User: The target is a Francisella virulence factor from Francisella tularensis, and the binder is a nanobody. How does the starting design sit on it?

Target: GSHMETKGVYLPKYSAELPPTDPSQVRVYNLQYQSDTQGNIGQVRTSTHVSNEKDFQKLCDKNLKEAIKLAAQHGAHEIKYICLYPEGQINELSSVQLRGYAFRD

Starting nanobody: QVQLAETGGGLVQPGGARTLSCAASESVSSFFFMGWYRQAPGKPRELVAEIFYSGKLNYGDSLKGRFTISRDNAANTVNLQMNNLAPEDTALYYCNAAKLGREFNILYWGQGTQVTVSS

Expert: The structures are computed, and every statement about binding is a prediction from a modeled interface, not a measurement. Numbering is sequential along each chain, without an antibody scheme.

The nanobody covers a face of target strands and the adjoining loops. Its CDR3 pairs backbone to backbone with target Tyr85, while CDR1 rests on target Ile82, Leu84 and Arg99. Framework Tyr37 and CDR2's Glu50 engage target Arg45 and Arg99, and other CDR2 residues reach target Gln34, Gln38 and Gln43.

User: What does Ala98→Leu do in the binder's CDR3?

Expert: It brings a large predicted loss. Ala98 sets its methyl group against target Leu84, whereas the leucine variant has no reliable docked structure. There is probably too little room for a bigger side chain. The starting sequence remains the working design.

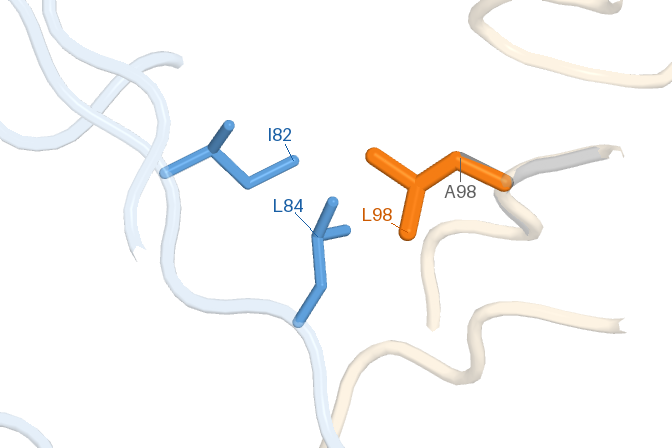
Ala98→Leu is overlaid on the earlier pose near target Ile82 and Leu84, with the old side chain gray, the new one orange and target residues blue. Only one of the repeated predictions is pictured each time, with dashes for its possible hydrogen bonds; the text counts only contacts that most of the models share.

User: And Leu107→Lys, in the same loop?

Expert: The predicted effect is strongly negative, so leucine stays. Leu107 lies against target Leu84 and Gln97 and makes backbone hydrogen bonds with Tyr85. With lysine, the complex cannot be modeled confidently. A positive charge may be poorly tolerated beside hydrophobic Leu84, with target Arg99 nearby.

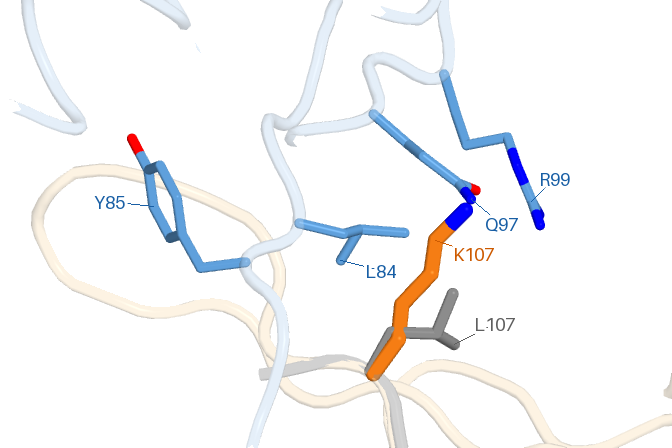
Leu107→Lys is overlaid on the earlier pose beside target Leu84, Tyr85, Gln97 and Arg99.

User: How does Phe32→Tyr fare in CDR1?

Expert: It comes out ahead in the prediction and enters the working design. Phe32 touches target Ile82; tyrosine lies against target Gln34 and Ser35 and hydrogen-bonds to the Ser35 backbone. The added hydroxyl seems to suit this polar loop. Binder Tyr53 and Ser54 also gain contacts with the loop, and a hydrogen bond to target Gln38 passes from the backbone of binder Leu57 to Asn58.

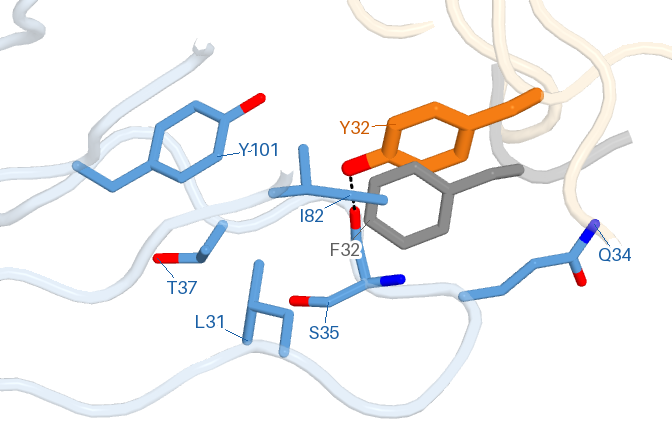
Phe32→Tyr is shown with target Gln34, Ser35, Ile82 and Tyr101.

User: What about Ile106→Val in CDR3?

Expert: This replacement is predicted to be neutral. Both side chains rest against target Glu87, so isoleucine's extra carbon apparently adds little. The working design keeps Ile106.

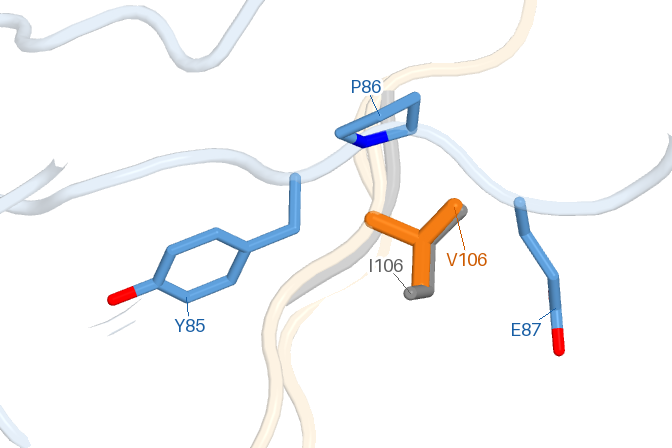
Ile106→Val appears beside target Tyr85, Pro86 and Glu87.

User: What happens with Tyr53→His in CDR2?

Expert: It is predicted to be deleterious and is not kept. Tyr53 covers target Gln34, Ser35 and Asp36 and hydrogen-bonds to the Asp36 backbone. Histidine holds no lasting contact, perhaps because its smaller ring falls short. Neighbors also let go: binder Tyr32 leaves target Gln34, Lys56 loses its salt bridge to Asp36, and Asn58 loses its bond to Gln38.

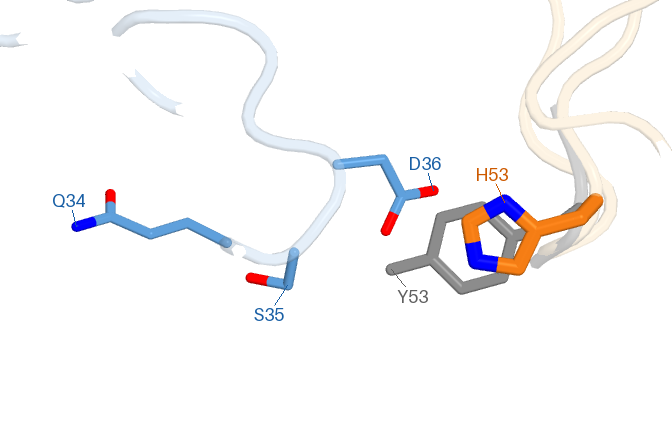
Tyr53→His is shown against target Gln34, Ser35 and Asp36.

User: And Glu50→Asp, also in CDR2?

Expert: The result is a predicted gain, and Asp50 is carried forward. Glu50 forms salt bridges with target Arg45 and Arg99, while the shorter aspartate keeps only the one to Arg45, which does not explain the improvement. CDR2 may settle more comfortably: binder Phe52 now meets target Tyr101, and Lys56 reaches Gln38 and the Asp36 backbone, although binder Ser54 and Lys56 each give up another contact with Asp36.

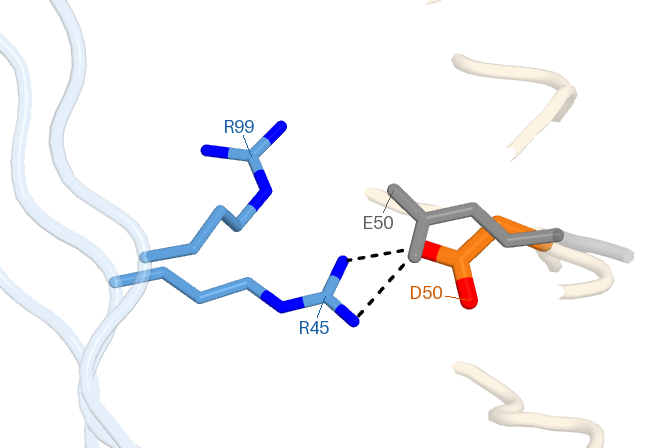
Glu50→Asp is drawn with target Arg45 and Arg99.

User: How does Tyr53→Ala compare with that working design?

Expert: It is inferior by the score, so tyrosine remains. Alanine retains neither the packing along target Gln34 to Asp36 nor the backbone hydrogen bond. A methyl group presumably cannot span the gap.

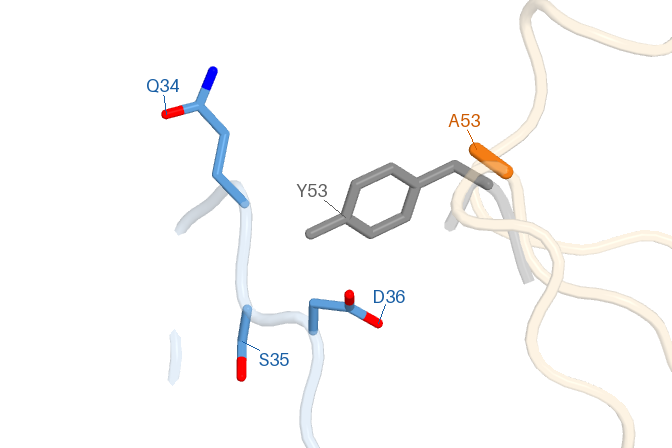
Tyr53→Ala appears with target Gln34, Ser35 and Asp36.

User: What about Tyr53→Ser?

Expert: Serine comes out behind in the prediction and is set aside. It only grazes target Ser35, where tyrosine lies along the loop. Binder Tyr32 gains contact with Ser35, but Leu100 loses target Gln34. A hydroxyl seems of little use without the ring that positions it.

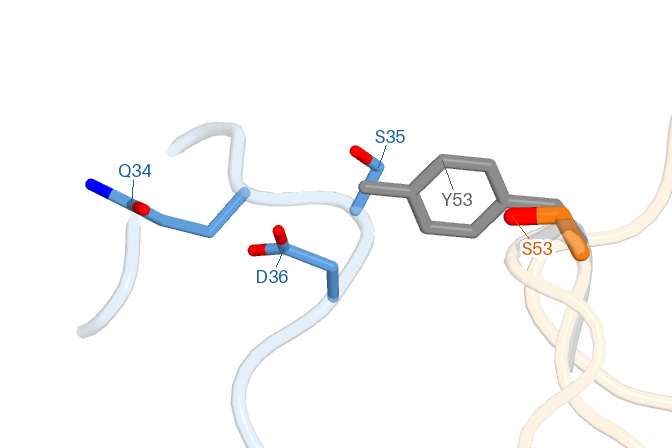
Tyr53→Ser is shown beside target Gln34, Ser35 and Asp36.

User: What does the step Asn105→Met do in CDR3?

Expert: It is predicted to be highly deleterious, and Asn105 stays. Asparagine touches target Leu84 and hydrogen-bonds to the Cys83 backbone. Methionine packs against Ile82 and Leu84 and preserves the backbone pairing with Tyr85, but cannot make the Cys83 bond. Binder Ala98 also loses Leu84, and Leu100 shifts from target Gln34 to target Tyr33. Hydrophobic packing apparently cannot substitute for a polar link to the strand.

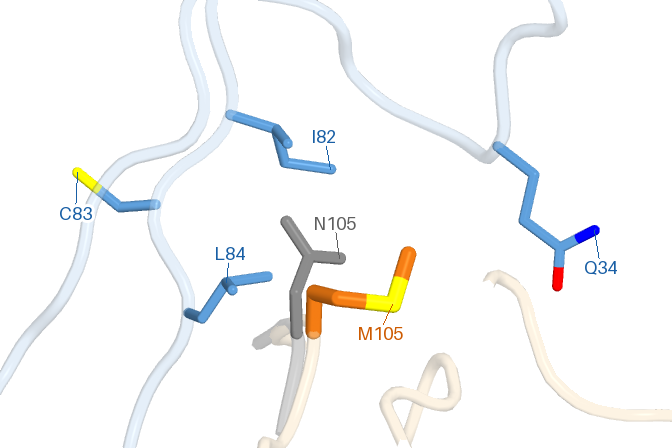
Asn105→Met is drawn with target Gln34, Ile82, Cys83 and Leu84.

User: And Tyr53→Met?

Expert: The predicted effect is negative, leaving the working design unchanged. Methionine reaches target Gln34 but misses tyrosine's contacts with Ser35 and Asp36, and binder Phe52 loses target Tyr101. Together, the replacements here suggest that this loop favors a broad ring with a hydrogen-bonding tip.

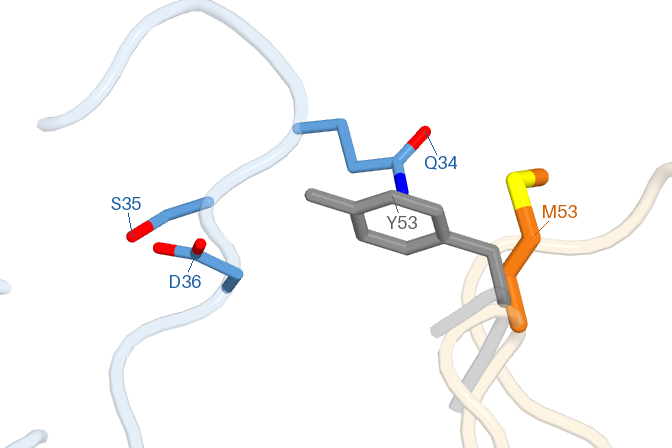
Tyr53→Met appears against target Gln34, Ser35 and Asp36.

User: How does Phe33→Tyr fare in the binder's CDR1?

Expert: It falls far behind in the prediction and is dropped. Phe33 sits against target Leu84 and Arg99, and the tyrosine variant yields no trustworthy pose. The hydroxyl may be crowded, or buried without a partner.

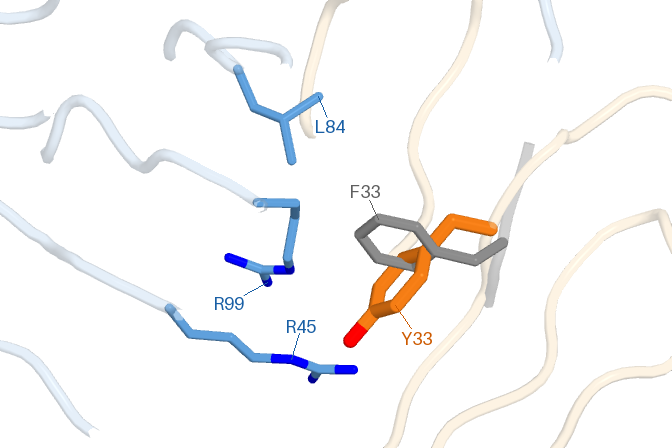
Phe33→Tyr is overlaid on the earlier pose near target Arg45, Leu84 and Arg99.

User: What about Phe33→Met?

Expert: This is a large predicted loss too, so Phe33 stays. No dependable complex emerges to show new contacts. Methionine is hydrophobic but lacks a flat ring to lay against target Leu84 and Arg99, which suggests that shape matters here as well as polarity.

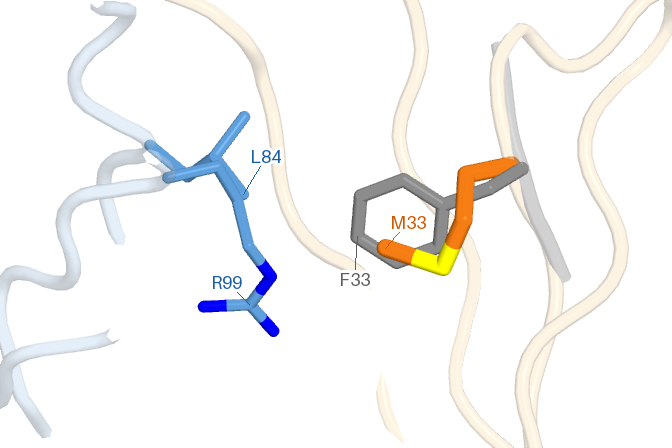
Phe33→Met is overlaid on the earlier pose beside target Leu84 and Arg99.

User: What does Phe52→Tyr do in CDR2?

Expert: It is superior by the score and joins the working design. Phe52 only packs against target Tyr101. Tyrosine keeps that contact, adds Gln38, and hydrogen-bonds to Arg99 and Tyr101, so its hydroxyl likely helps by finding ready partners. Binder Asp50 also picks up a salt bridge with target Arg99, while Leu107 loses contact with Leu84.

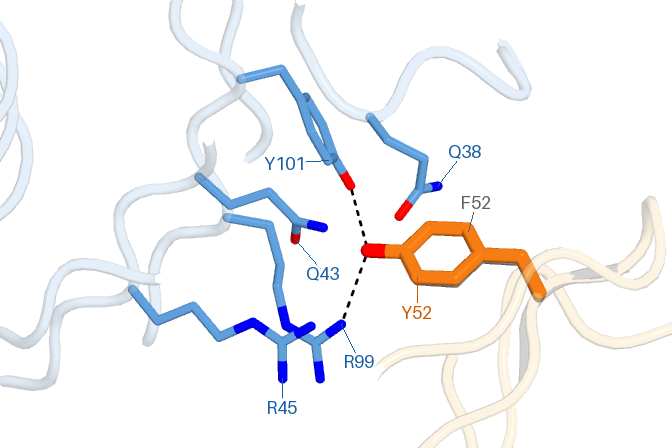
Phe52→Tyr is shown with target Gln38, Arg99 and Tyr101.

User: And Ile106→Arg?

Expert: The prediction is essentially unchanged, and isoleucine is retained. Arginine keeps the packing against target Glu87 and adds a salt bridge to it, plus a hydrogen bond to the Pro86 backbone. Binder Lys56 and Phe104 also gain contacts, with target Asp36 and Phe56 respectively. The new polar bonds may merely repay the cost of displacing water and fixing a flexible side chain.

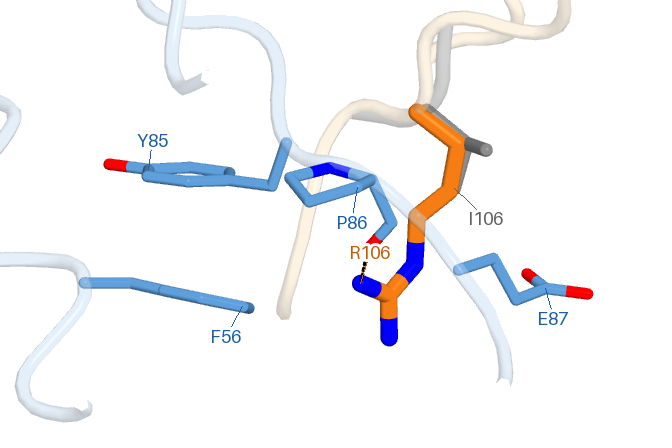
Ile106→Arg is drawn with target Phe56, Tyr85, Pro86 and Glu87.

User: How does Ala98→Lys turn out?

Expert: It is far inferior by the score, so alanine stays. In place of the close fit against target Leu84, there is no credible binding arrangement. As with leucine, bulk is the likely problem, and a charge near target Arg99 could add to it.

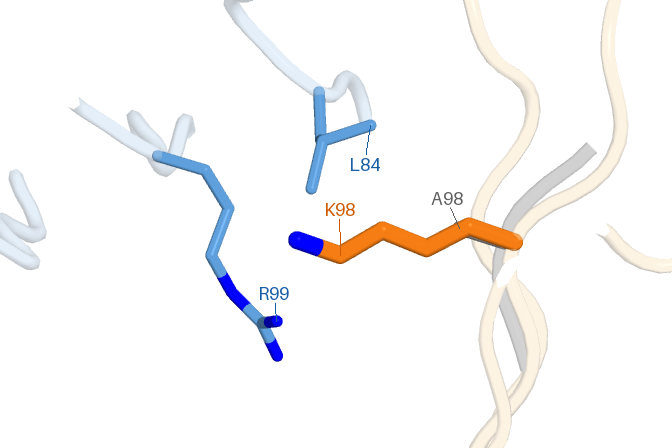
Ala98→Lys is overlaid on the earlier pose near target Leu84 and Arg99.

User: What about Lys56→Phe in the binder's CDR2?

Expert: The predicted effect is neutral, and the working design keeps lysine. Lys56 makes a salt bridge and a backbone hydrogen bond with target Asp36 and leans on Gln38; phenylalanine keeps only the Gln38 contact. Binder Tyr37, Ser54 and Asn58 also lose links to target Arg99, Asp36 and Gln38, respectively. The contacts do not explain why this costs so little.

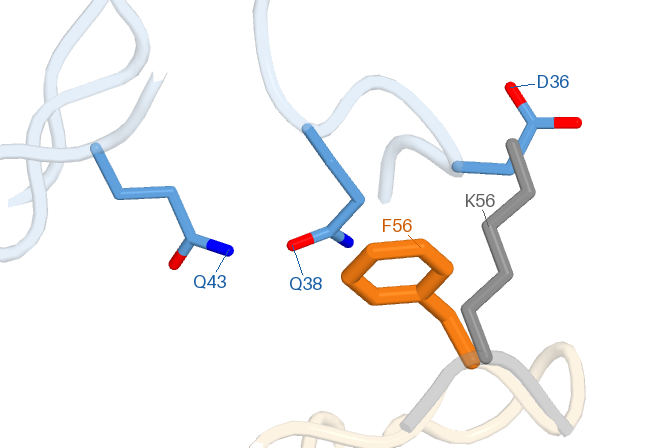
Lys56→Phe appears with target Asp36, Gln38 and Gln43.

User: And Asn105→Asp?

Expert: A large loss is predicted, and the replacement is discarded. Asn105 nestles against target Ile82 and Leu84 while bonding to the Cys83 backbone; with aspartate, the pose becomes uncertain. Aspartate is similar in size but is charged and, like methionine, lacks a side-chain hydrogen-bond donor. Both results point to the amide as the important feature.

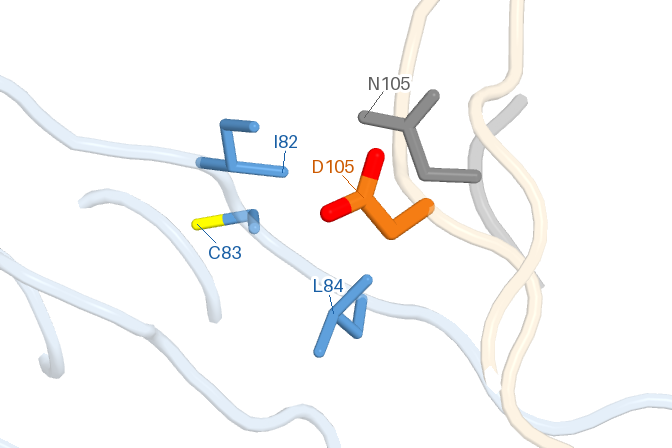
Asn105→Asp is overlaid on the earlier pose beside target Ile82, Cys83 and Leu84.

User: What does Tyr52→Ile do?

Expert: It comes out behind in the prediction, so Tyr52 stays. Isoleucine touches target Asp36 but gives up tyrosine's packing against Gln38 and Tyr101 and its hydrogen bonds to Arg99 and Tyr101. Binder Tyr37 also loses its bond to Arg99. A short, nonpolar side chain seems unable to support this network.

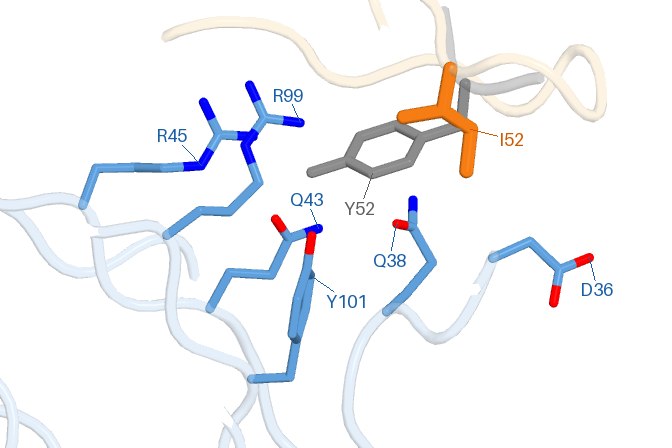
Tyr52→Ile is shown with target Asp36, Gln38, Arg99 and Tyr101.

User: Which design is best overall?

Expert: It is the one carrying Phe32→Tyr, Glu50→Asp and Phe52→Tyr. It comes out far ahead of the start in the prediction, with a confidently modeled interface.

Final nanobody: QVQLAETGGGLVQPGGARTLSCAASESVSSFYFMGWYRQAPGKPRELVADIYYSGKLNYGDSLKGRFTISRDNAANTVNLQMNNLAPEDTALYYCNAAKLGREFNILYWGQGTQVTVSS

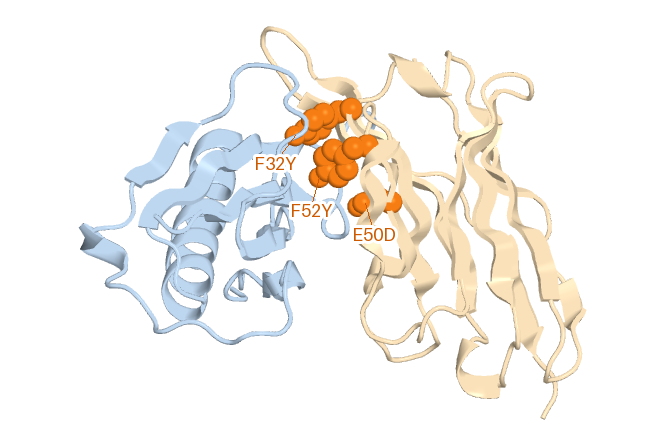
The whole final complex is shown with the target pale blue, the binder pale orange and the side chains that differ from the start as orange spheres.

User: What does this target want from a binder?

Expert: Around target Leu84 and the neighboring strand backbone, the predictions favor a close fit: phenylalanine at binder position 33, a small alanine at 98, an asparagine amide at 105 and leucine at 107. They weigh heavily against bulk at 98, tyrosine or methionine at 33, methionine at 105, and the charged residues tried at 98, 105 and 107.

On the polar side, they favor tyrosines that both pack and hydrogen-bond: binder 32 and 53 along the target's Gln34 to Asp36 loop, and 52 against target Arg99 and Tyr101. Smaller or nonaromatic replacements at 52 and 53 are best avoided. A short acid at binder 50 is preferred opposite target Arg45 and Arg99. Binder positions 56 and 106 tolerate the replacements tried, and a salt bridge at either brings no clear predicted advantage.